The target is the thiol:disulfide interchange protein from Segatella copri.

Target sequence: MMGWLKNDWSSSAQYPMLQMQAEMAKHTAIGNHYIDGTVVTPEGKQVKLSSLIKKGEYTMLEFWASWCRPCRQEIPHLKKVHEKYKDFNIISISVDERDADWKKAMAKEEMTWTQVRNPEGFGGMVMGEYGINGIPACLILDKDGNFYKTNMRGAYLDAFLYDYYKK

Starting minibinder: DDDDDSSYMYYVLRFKDKDGKTKYLIAEVNMKTGKAKVWLMNNAKPAEERELILELTLTDNVTPEYIMFILRAIAMAIIAQ

The predicted pose of the binder on its target:
């Protein structure tokens, strides 16, 4: 495995760190199909991520936690996006390890779109398949379920949605 | 300005200490200024159960990759104790 790494890192990075980082980045490269995984609904049901993704619609996978202040600050904007773009499939994936903290925050913010939690927090699917080690984070899937954009938040998200939905 | 919540990111590293106990390093990073705080904790609840172990300012290339490098180095130092 040691000979498999290539990357274009800045001069401030160390070689062993670059070897590890390059392997993780390949899972969510633009154009790759999303990776299925099991998440938990607010009702306590285990479901596959594939059951929540709709072919023919753009999907946003939004990674957040109840304790993440900048994540909470983005929620009002996501509520407006959800109200305006009915065909844009937002799936919020909480990395809260405590179910009660997740549900309390979800209720307080009135998050009415698809809500699920990764029961392993940052572990399992989130880090292992999606390489998400920092929040807030989001990934956009195209209409075929392939990774299309990253880090589409705020005005960049608004511009992306206007361009594709013409409103 | 420097305390604008929208400029902050949280980065998390999960690791096992030398006793096999699961620990977390959480970095709160102001992506505009490079000011960062790092906590060590037994779970991913940053507000109530964290021990501040490091404050620093990243002056060049504030990137997710560099932040995770710092967290991995801290974890290795903790394991070595």
């Amino acid at each position: 495995m040691m000979g498999w790494l290539k990357n274009d890192w800045s001069s401030s990075a160390q070689y062993p760190m670059l070897q590890m980082q390059a392997e993780m980045a390949k899972h969510t490269a633009i154009g790759n199909h999303y990776i299925d995984g099991t998440v938990v609904t607010p009702e306590g049901k285990q479901v596959k991520l594939s059951s929540l993704i709709k072919k023919g619609e753009y999907t946003m996978l939004e990674f957040w936690a109840s304790w993440c202040r900048p994540c909470r600050q983005e929620i009002p904007h996501l509520k407006k996006v959800h109200e305006k773009y009915k065909d844009f499939n937002i799936i919020s994936i909480s990395v809260d390890e405590r179910d009660a903290d997740w549900k309390k925050a979800m209720a307080k913010e009135e998050m009415t779109w698809t809500q699920v939690r990764n029961p392993e927090g940052f572990g399992g699917m989130v880090m292992g398949e999606y390489g998400i080690n920092g929040i807030p984070a989001c990934l956009i899937l195209d209409k075929d379920g392939n990774f299309y954009k990253t880090n589409m938040r705020g005005a960049y998200l608004d511009a992306f949605l206007y361009d594709y939905y013409k409103k | 300005d420097d305390d604008d919540d929208s400029s902050y990111m949280y980065y998390v590293l999960r690791f096992k200490d030398k006793d096999g106990k699961t620990k977390y390093l959480i970095a709160e990073v102001n992506m505009k200024t490079g000011k960062a705080k790092v906590w060590l904790m037994n779970n991913a609840k940053p507000a109530e159960e964290r021990e501040l172990i490091l404050e620093l300012t990243l002056t060049d290339n504030v990137t997710p990759e560099y932040i995770m490098f710092i967290l991995r180095a801290i974890a290795m130092a903790i394991i070595a104790q």

All structures and binding outcomes here are computer predictions, not measurements.

## Mutant 1: F69Y

The binder's Phe69, in its helix, has no lasting contact with the target. Assuming the binder acquires F69Y, the complex is predicted to be about as stable as before. Tyr69 reaches target Trp9 and Gln14, and the binder repositions so that its Lys45 forms a salt bridge with target Asp101. Neither brings a clear benefit, so the starting design remains the running best.

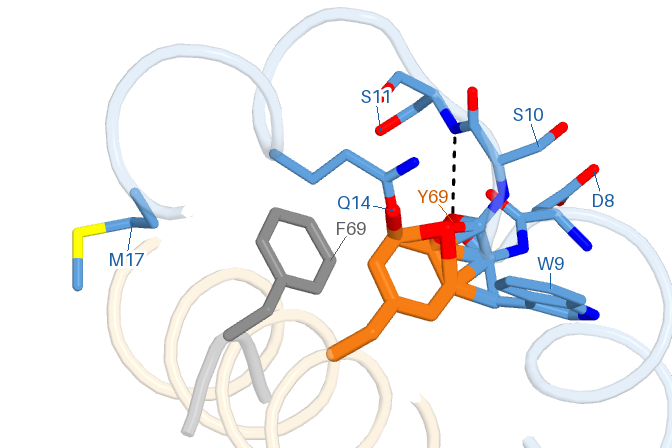
F69Y near target Trp9 and Gln14, with the old side chain gray, the new one orange and target residues blue. Throughout, dashed lines are the polar contacts of just the one model drawn; a bond that most other predictions lack is treated as absent in the text.

## Mutant 2: V12E

Binder Val12, in the first strand, rests against target Phe122 and shares a backbone hydrogen bond with target Asn133. V12E makes predicted binding essentially no different. Glu12 still meets Phe122, but loses the hydrogen bond and sits near the target's like-charged Glu97. New contacts elsewhere, such as binder Met9 with target Gly134, may compensate. Valine stays.

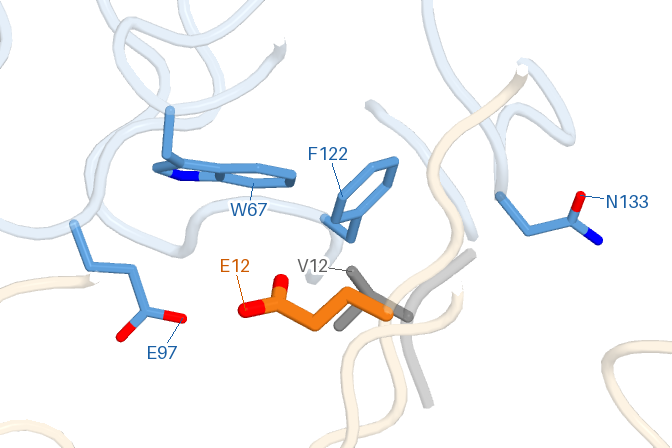
V12E with target Trp67, Glu97, Phe122 and Asn133.

## Mutant 3: R14W

Further along that strand, binder Arg14 only grazes target Gly123. The R14W variant's modelled affinity seems about level with that of the running best. Trp14 lies against target Met127, a reasonable hydrophobic partner, and the binder settles differently, adding helix contacts with target Trp4, Gln14 and Met17. These bring no clear gain, and arginine is retained.

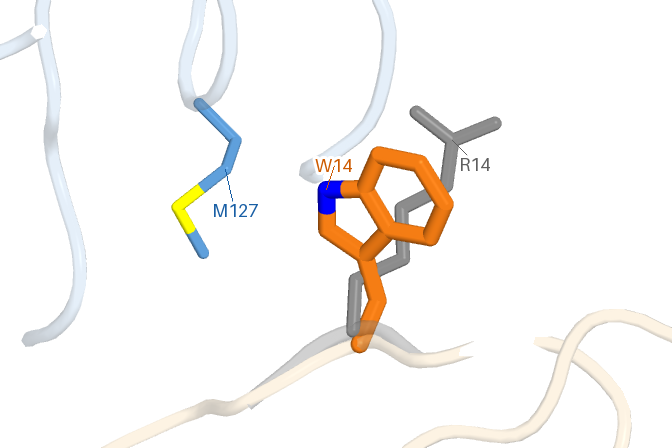
R14W beside target Met127, with the old binder superimposed on the new pose.

## Mutant 4: V12I

This edit enlarges binder Val12, the partner of target Phe122 and Asn133, by one carbon. Binding-wise, the V12I variant is predicted to be unchanged. Ile12 preserves both interactions, as suits another branched, strand-friendly residue, while the helix moves against target Trp4 and Trp9. The extra bulk appears tolerated but unnecessary, and is not kept.

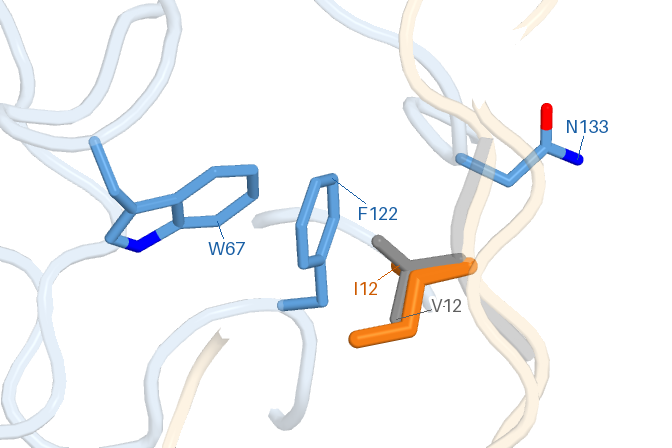
V12I with target Trp67, Phe122 and Asn133.

## Mutant 5: Y8F

Binder Tyr8 leans on target Pro70. With Y8F, the expected affinity holds steady. Phe8 keeps the proline contact, suggesting that the ring matters here more than the hydroxyl. The binder moves and its Tyr24 loses a hydrogen bond to target Glu97, without evident cost. The edit is left behind.

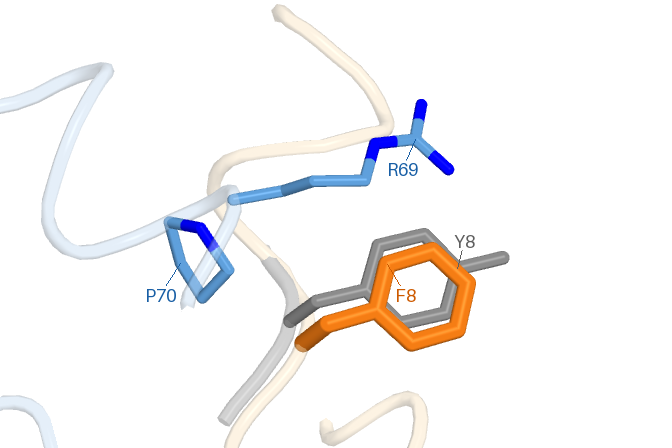
Y8F beside target Arg69 and Pro70.

## Mutant 6: Y11G

Binder Tyr11 sits against target Gly134, between two binder residues that hydrogen-bond to the target's backbone. Assuming the binder acquires Y11G, the modelled complex is less stable. No reliable binding arrangement emerges, so the new contacts are unknown. Glycine removes the ring and makes the backbone more flexible, which plausibly unsettles the strand pairing. Tyrosine stays.

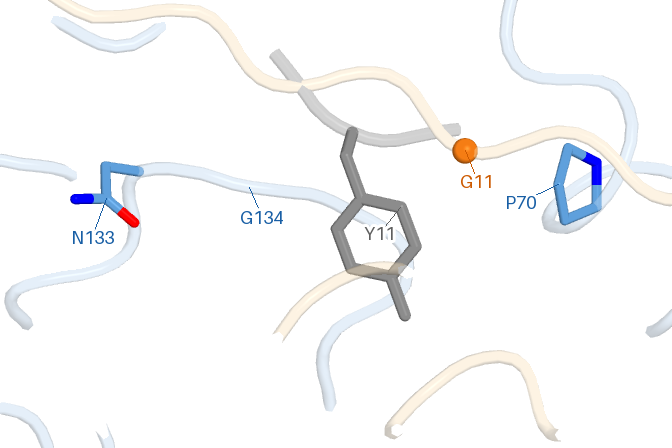
Y11G with target Pro70, Asn133 and Gly134.

## Mutant 7: K45Y

Binder Lys45, in a loop, touches target Arg98, putting two positive charges close together. K45Y makes no real difference to predicted binding. Tyr45 removes the charge pairing and contacts target Trp67 as well as Arg98, while the binder shifts to bring its Ala44 against target Glu97. The repulsion was perhaps mild, and the edit is not adopted.

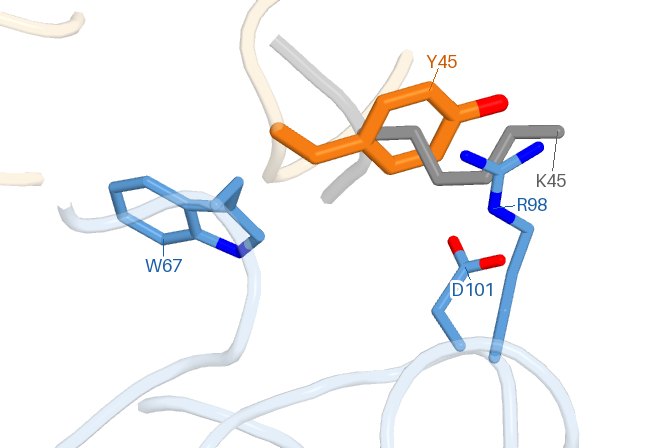
K45Y with target Trp67, Arg98 and Asp101.

## Mutant 8: Y66L

Tyr66, in the binder's helix, has no regular partner on the target. The Y66L variant's computed affinity appears the same as that of the running best. Leu66 finds no partner either, which may explain the indifference. Binder Phe69 and Arg72 move against target Trp9 and Met17, respectively, while binder Lys45 stops resting on target Arg98. The starting design still stands.

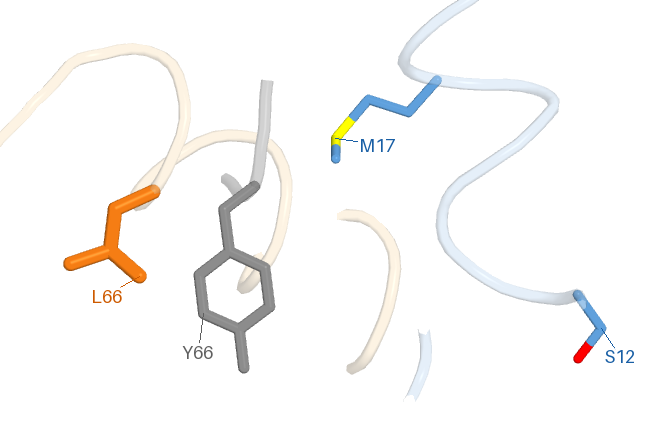
Y66L with target Ser12 and Met17.

## Mutant 9: K23L

Binder Lys23, in the second strand, makes no consistent target contact. Binding-wise, the K23L variant is predicted to be improved, and it becomes the running best.

Leu23 does not engage the target either, but the binder reseats itself. Its Ile26 and Ala47 meet target Trp67, Ala47 makes a backbone hydrogen bond to target Asp101, and binder Lys45 draws away from target Arg98. The benefit is presumably indirect, perhaps through better coverage of Trp67, though the contacts do not show how leucine brings this about.

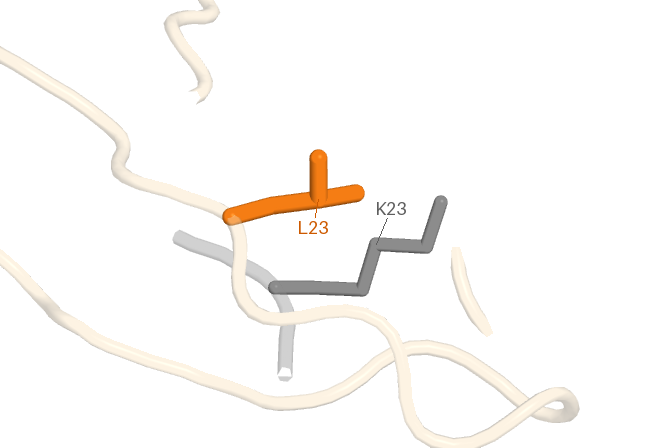
K23L, with no target residue near enough to draw.

## Mutant 10: N43V

In the running best, binder loop residue Asn43 makes a backbone hydrogen bond to target Arg98. With N43V added, predicted affinity rises sharply, and K23L+N43V becomes the running best.

Val43 trades that bond for contact with target Glu97. Binder Arg14 now lies against target Phe122, while binder Tyr24 touches target Trp67 and hydrogen-bonds to the Phe122 backbone. Binder Ala47 gives up its bond to target Asp101. Valine cannot complement the charge of Glu97, so the likelier explanation is shape: a compact, branched side chain may let the neighboring strands fit more closely around the target's aromatic rings.

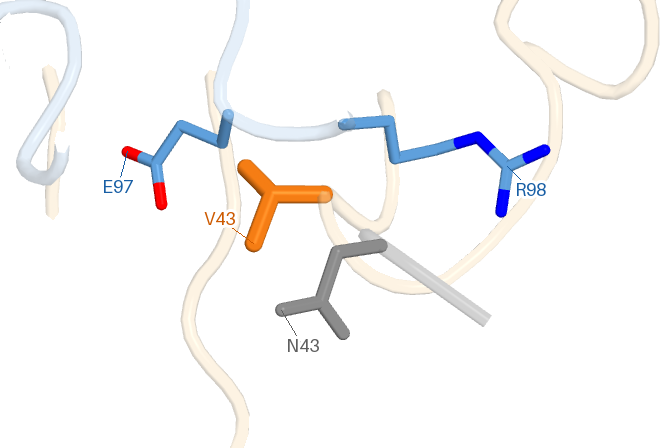
N43V beside target Glu97 and Arg98.

## Mutant 11: N61D

Binder Asn61 lies in a loop and does not regularly meet the target. Assuming the binder acquires N61D, the complex is expected to be as stable as before. Asp61 also stays clear, so its negative charge probably has little to act on. The edit is dropped.

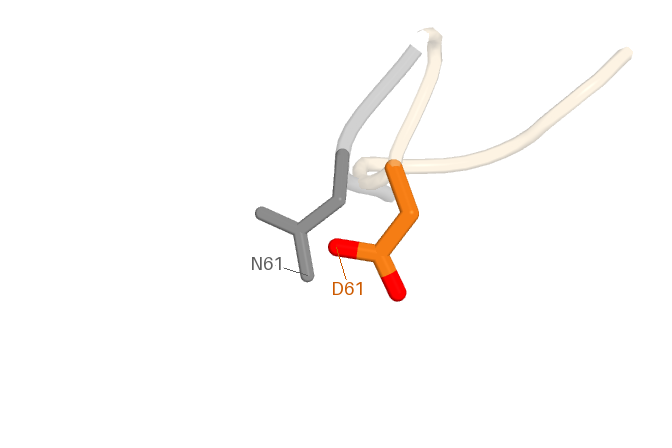
N61D, with no target residue within drawing range.

## Mutant 12: E65A

Glu65, in the binder's helix, just brushes target Gln21. E65A leaves modelled binding much the same. Ala65 is equally marginal, suggesting that neither length nor charge contributes much at this edge. Glutamate is retained.

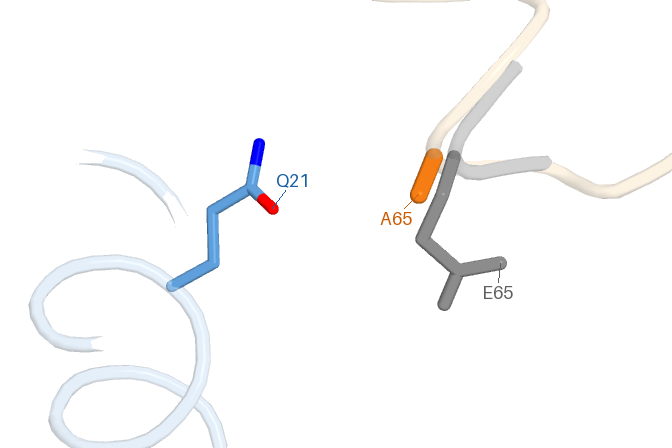
E65A near target Gln21.

## Mutant 13: D5P

Binder Asp5, in the N-terminal loop, hydrogen-bonds to target Gln73 in the running best. The D5P variant's predicted affinity is seemingly no different. Pro5 rests against Gln73 instead, so simple surface contact may serve as well as the polar bond. The running best is unchanged.

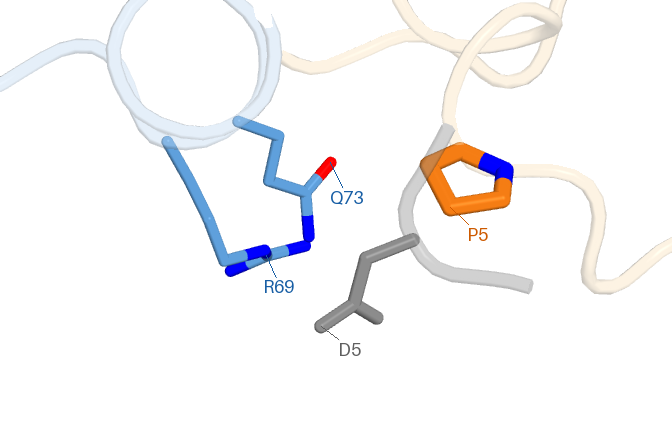
D5P with target Arg69 and Gln73.

## Mutant 14: D60K

Binder Asp60 is a loop residue without a persistent target contact. Binding-wise, the D60K variant is computed to be unchanged. Lys60 gains no partner, so the charge reversal is probably too remote to matter. It is not carried forward.

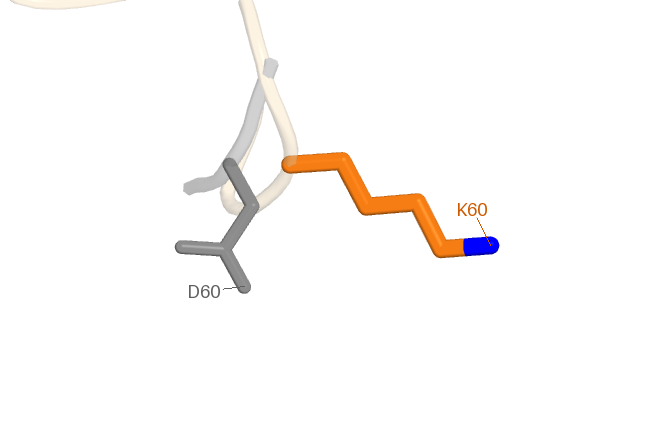
D60K, with no target residue close enough to show.

## Mutant 15: K45L

In the running best, binder Lys45 only skims target Arg98. With K45L, predicted affinity falls steeply, and lysine stays.

Leu45 contacts target Trp67 and makes a backbone hydrogen bond to it, but the binder is displaced. Its Val12 leaves Trp67, and its Arg14 loses both a salt bridge to target Glu97 and a hydrogen bond to the backbone of target Glu120. Tyrosine at position 45 also touched Trp67 and was tolerated, although in the starting design. The likely problem is therefore disruption of this later arrangement, rather than hydrophobic contact with Trp67 itself.

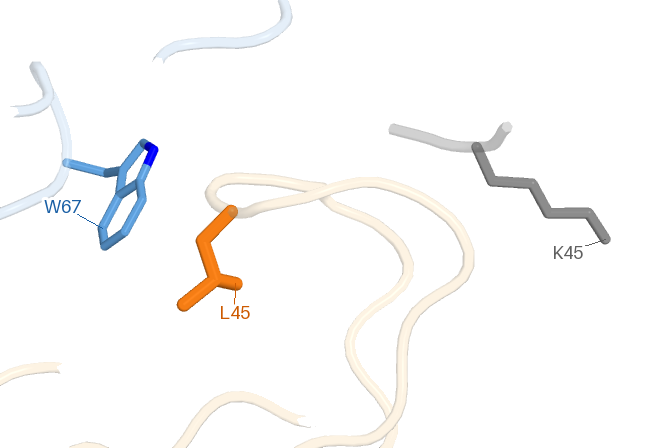
K45L beside target Trp67, with the old binder overlaid on the new pose.

## What this target wants

The best design overall is K23L+N43V, with a confidently modelled interface and far better predicted binding than the start.

Final sequence: DDDDDSSYMYYVLRFKDKDGKTLYLIAEVNMKTGKAKVWLMNVAKPAEERELILELTLTDNVTPEYIMFILRAIAMAIIAQ

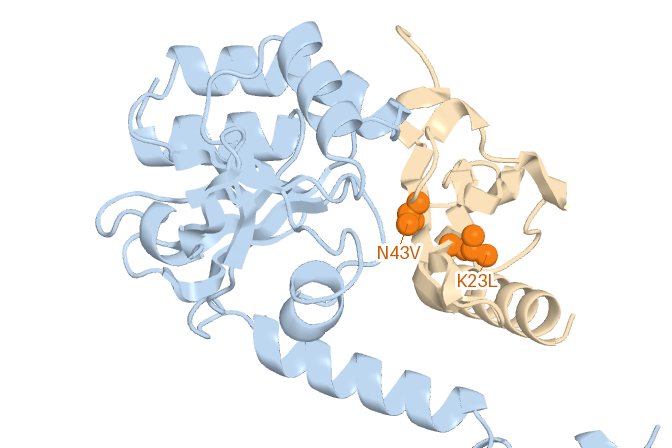
The final complex, with the target pale blue, the binder pale orange and side chains that differ from the start as orange spheres.

The predictions favor an intact first strand, with binder Tyr10 and Val12 pairing with the backbone of target Ile135 and Asn133, respectively. Binder position 8 suits an aromatic ring against target Pro70, Met9 supplies nonpolar contact with target Ile135 and Pro136, and position 12 accepts valine or isoleucine, with even glutamate tolerated in the starting design.

Target Trp67 is surrounded by the binder's aromatic and aliphatic side chains at positions 10, 12, 24, 26, 41 and 47. Binder Arg14 and Tyr24 bridge target Phe122 and Glu97, combining surface contact with a positive charge and a hydroxyl, respectively. Arg14 looks worth keeping in this arrangement, although it was replaceable at the start. The helix adds contacts with target Gln14, Met17 and Asn133.

The predicted gains come from leucine at binder position 23 and then valine at 43, both apparently by improving the fit of other residues. The edits tried at binder positions 5, 60, 61, 65, 66 and 69 offer little. The predictions argue against glycine at 11 and, in the final design, leucine at 45, where a new local contact comes at the expense of the wider interface.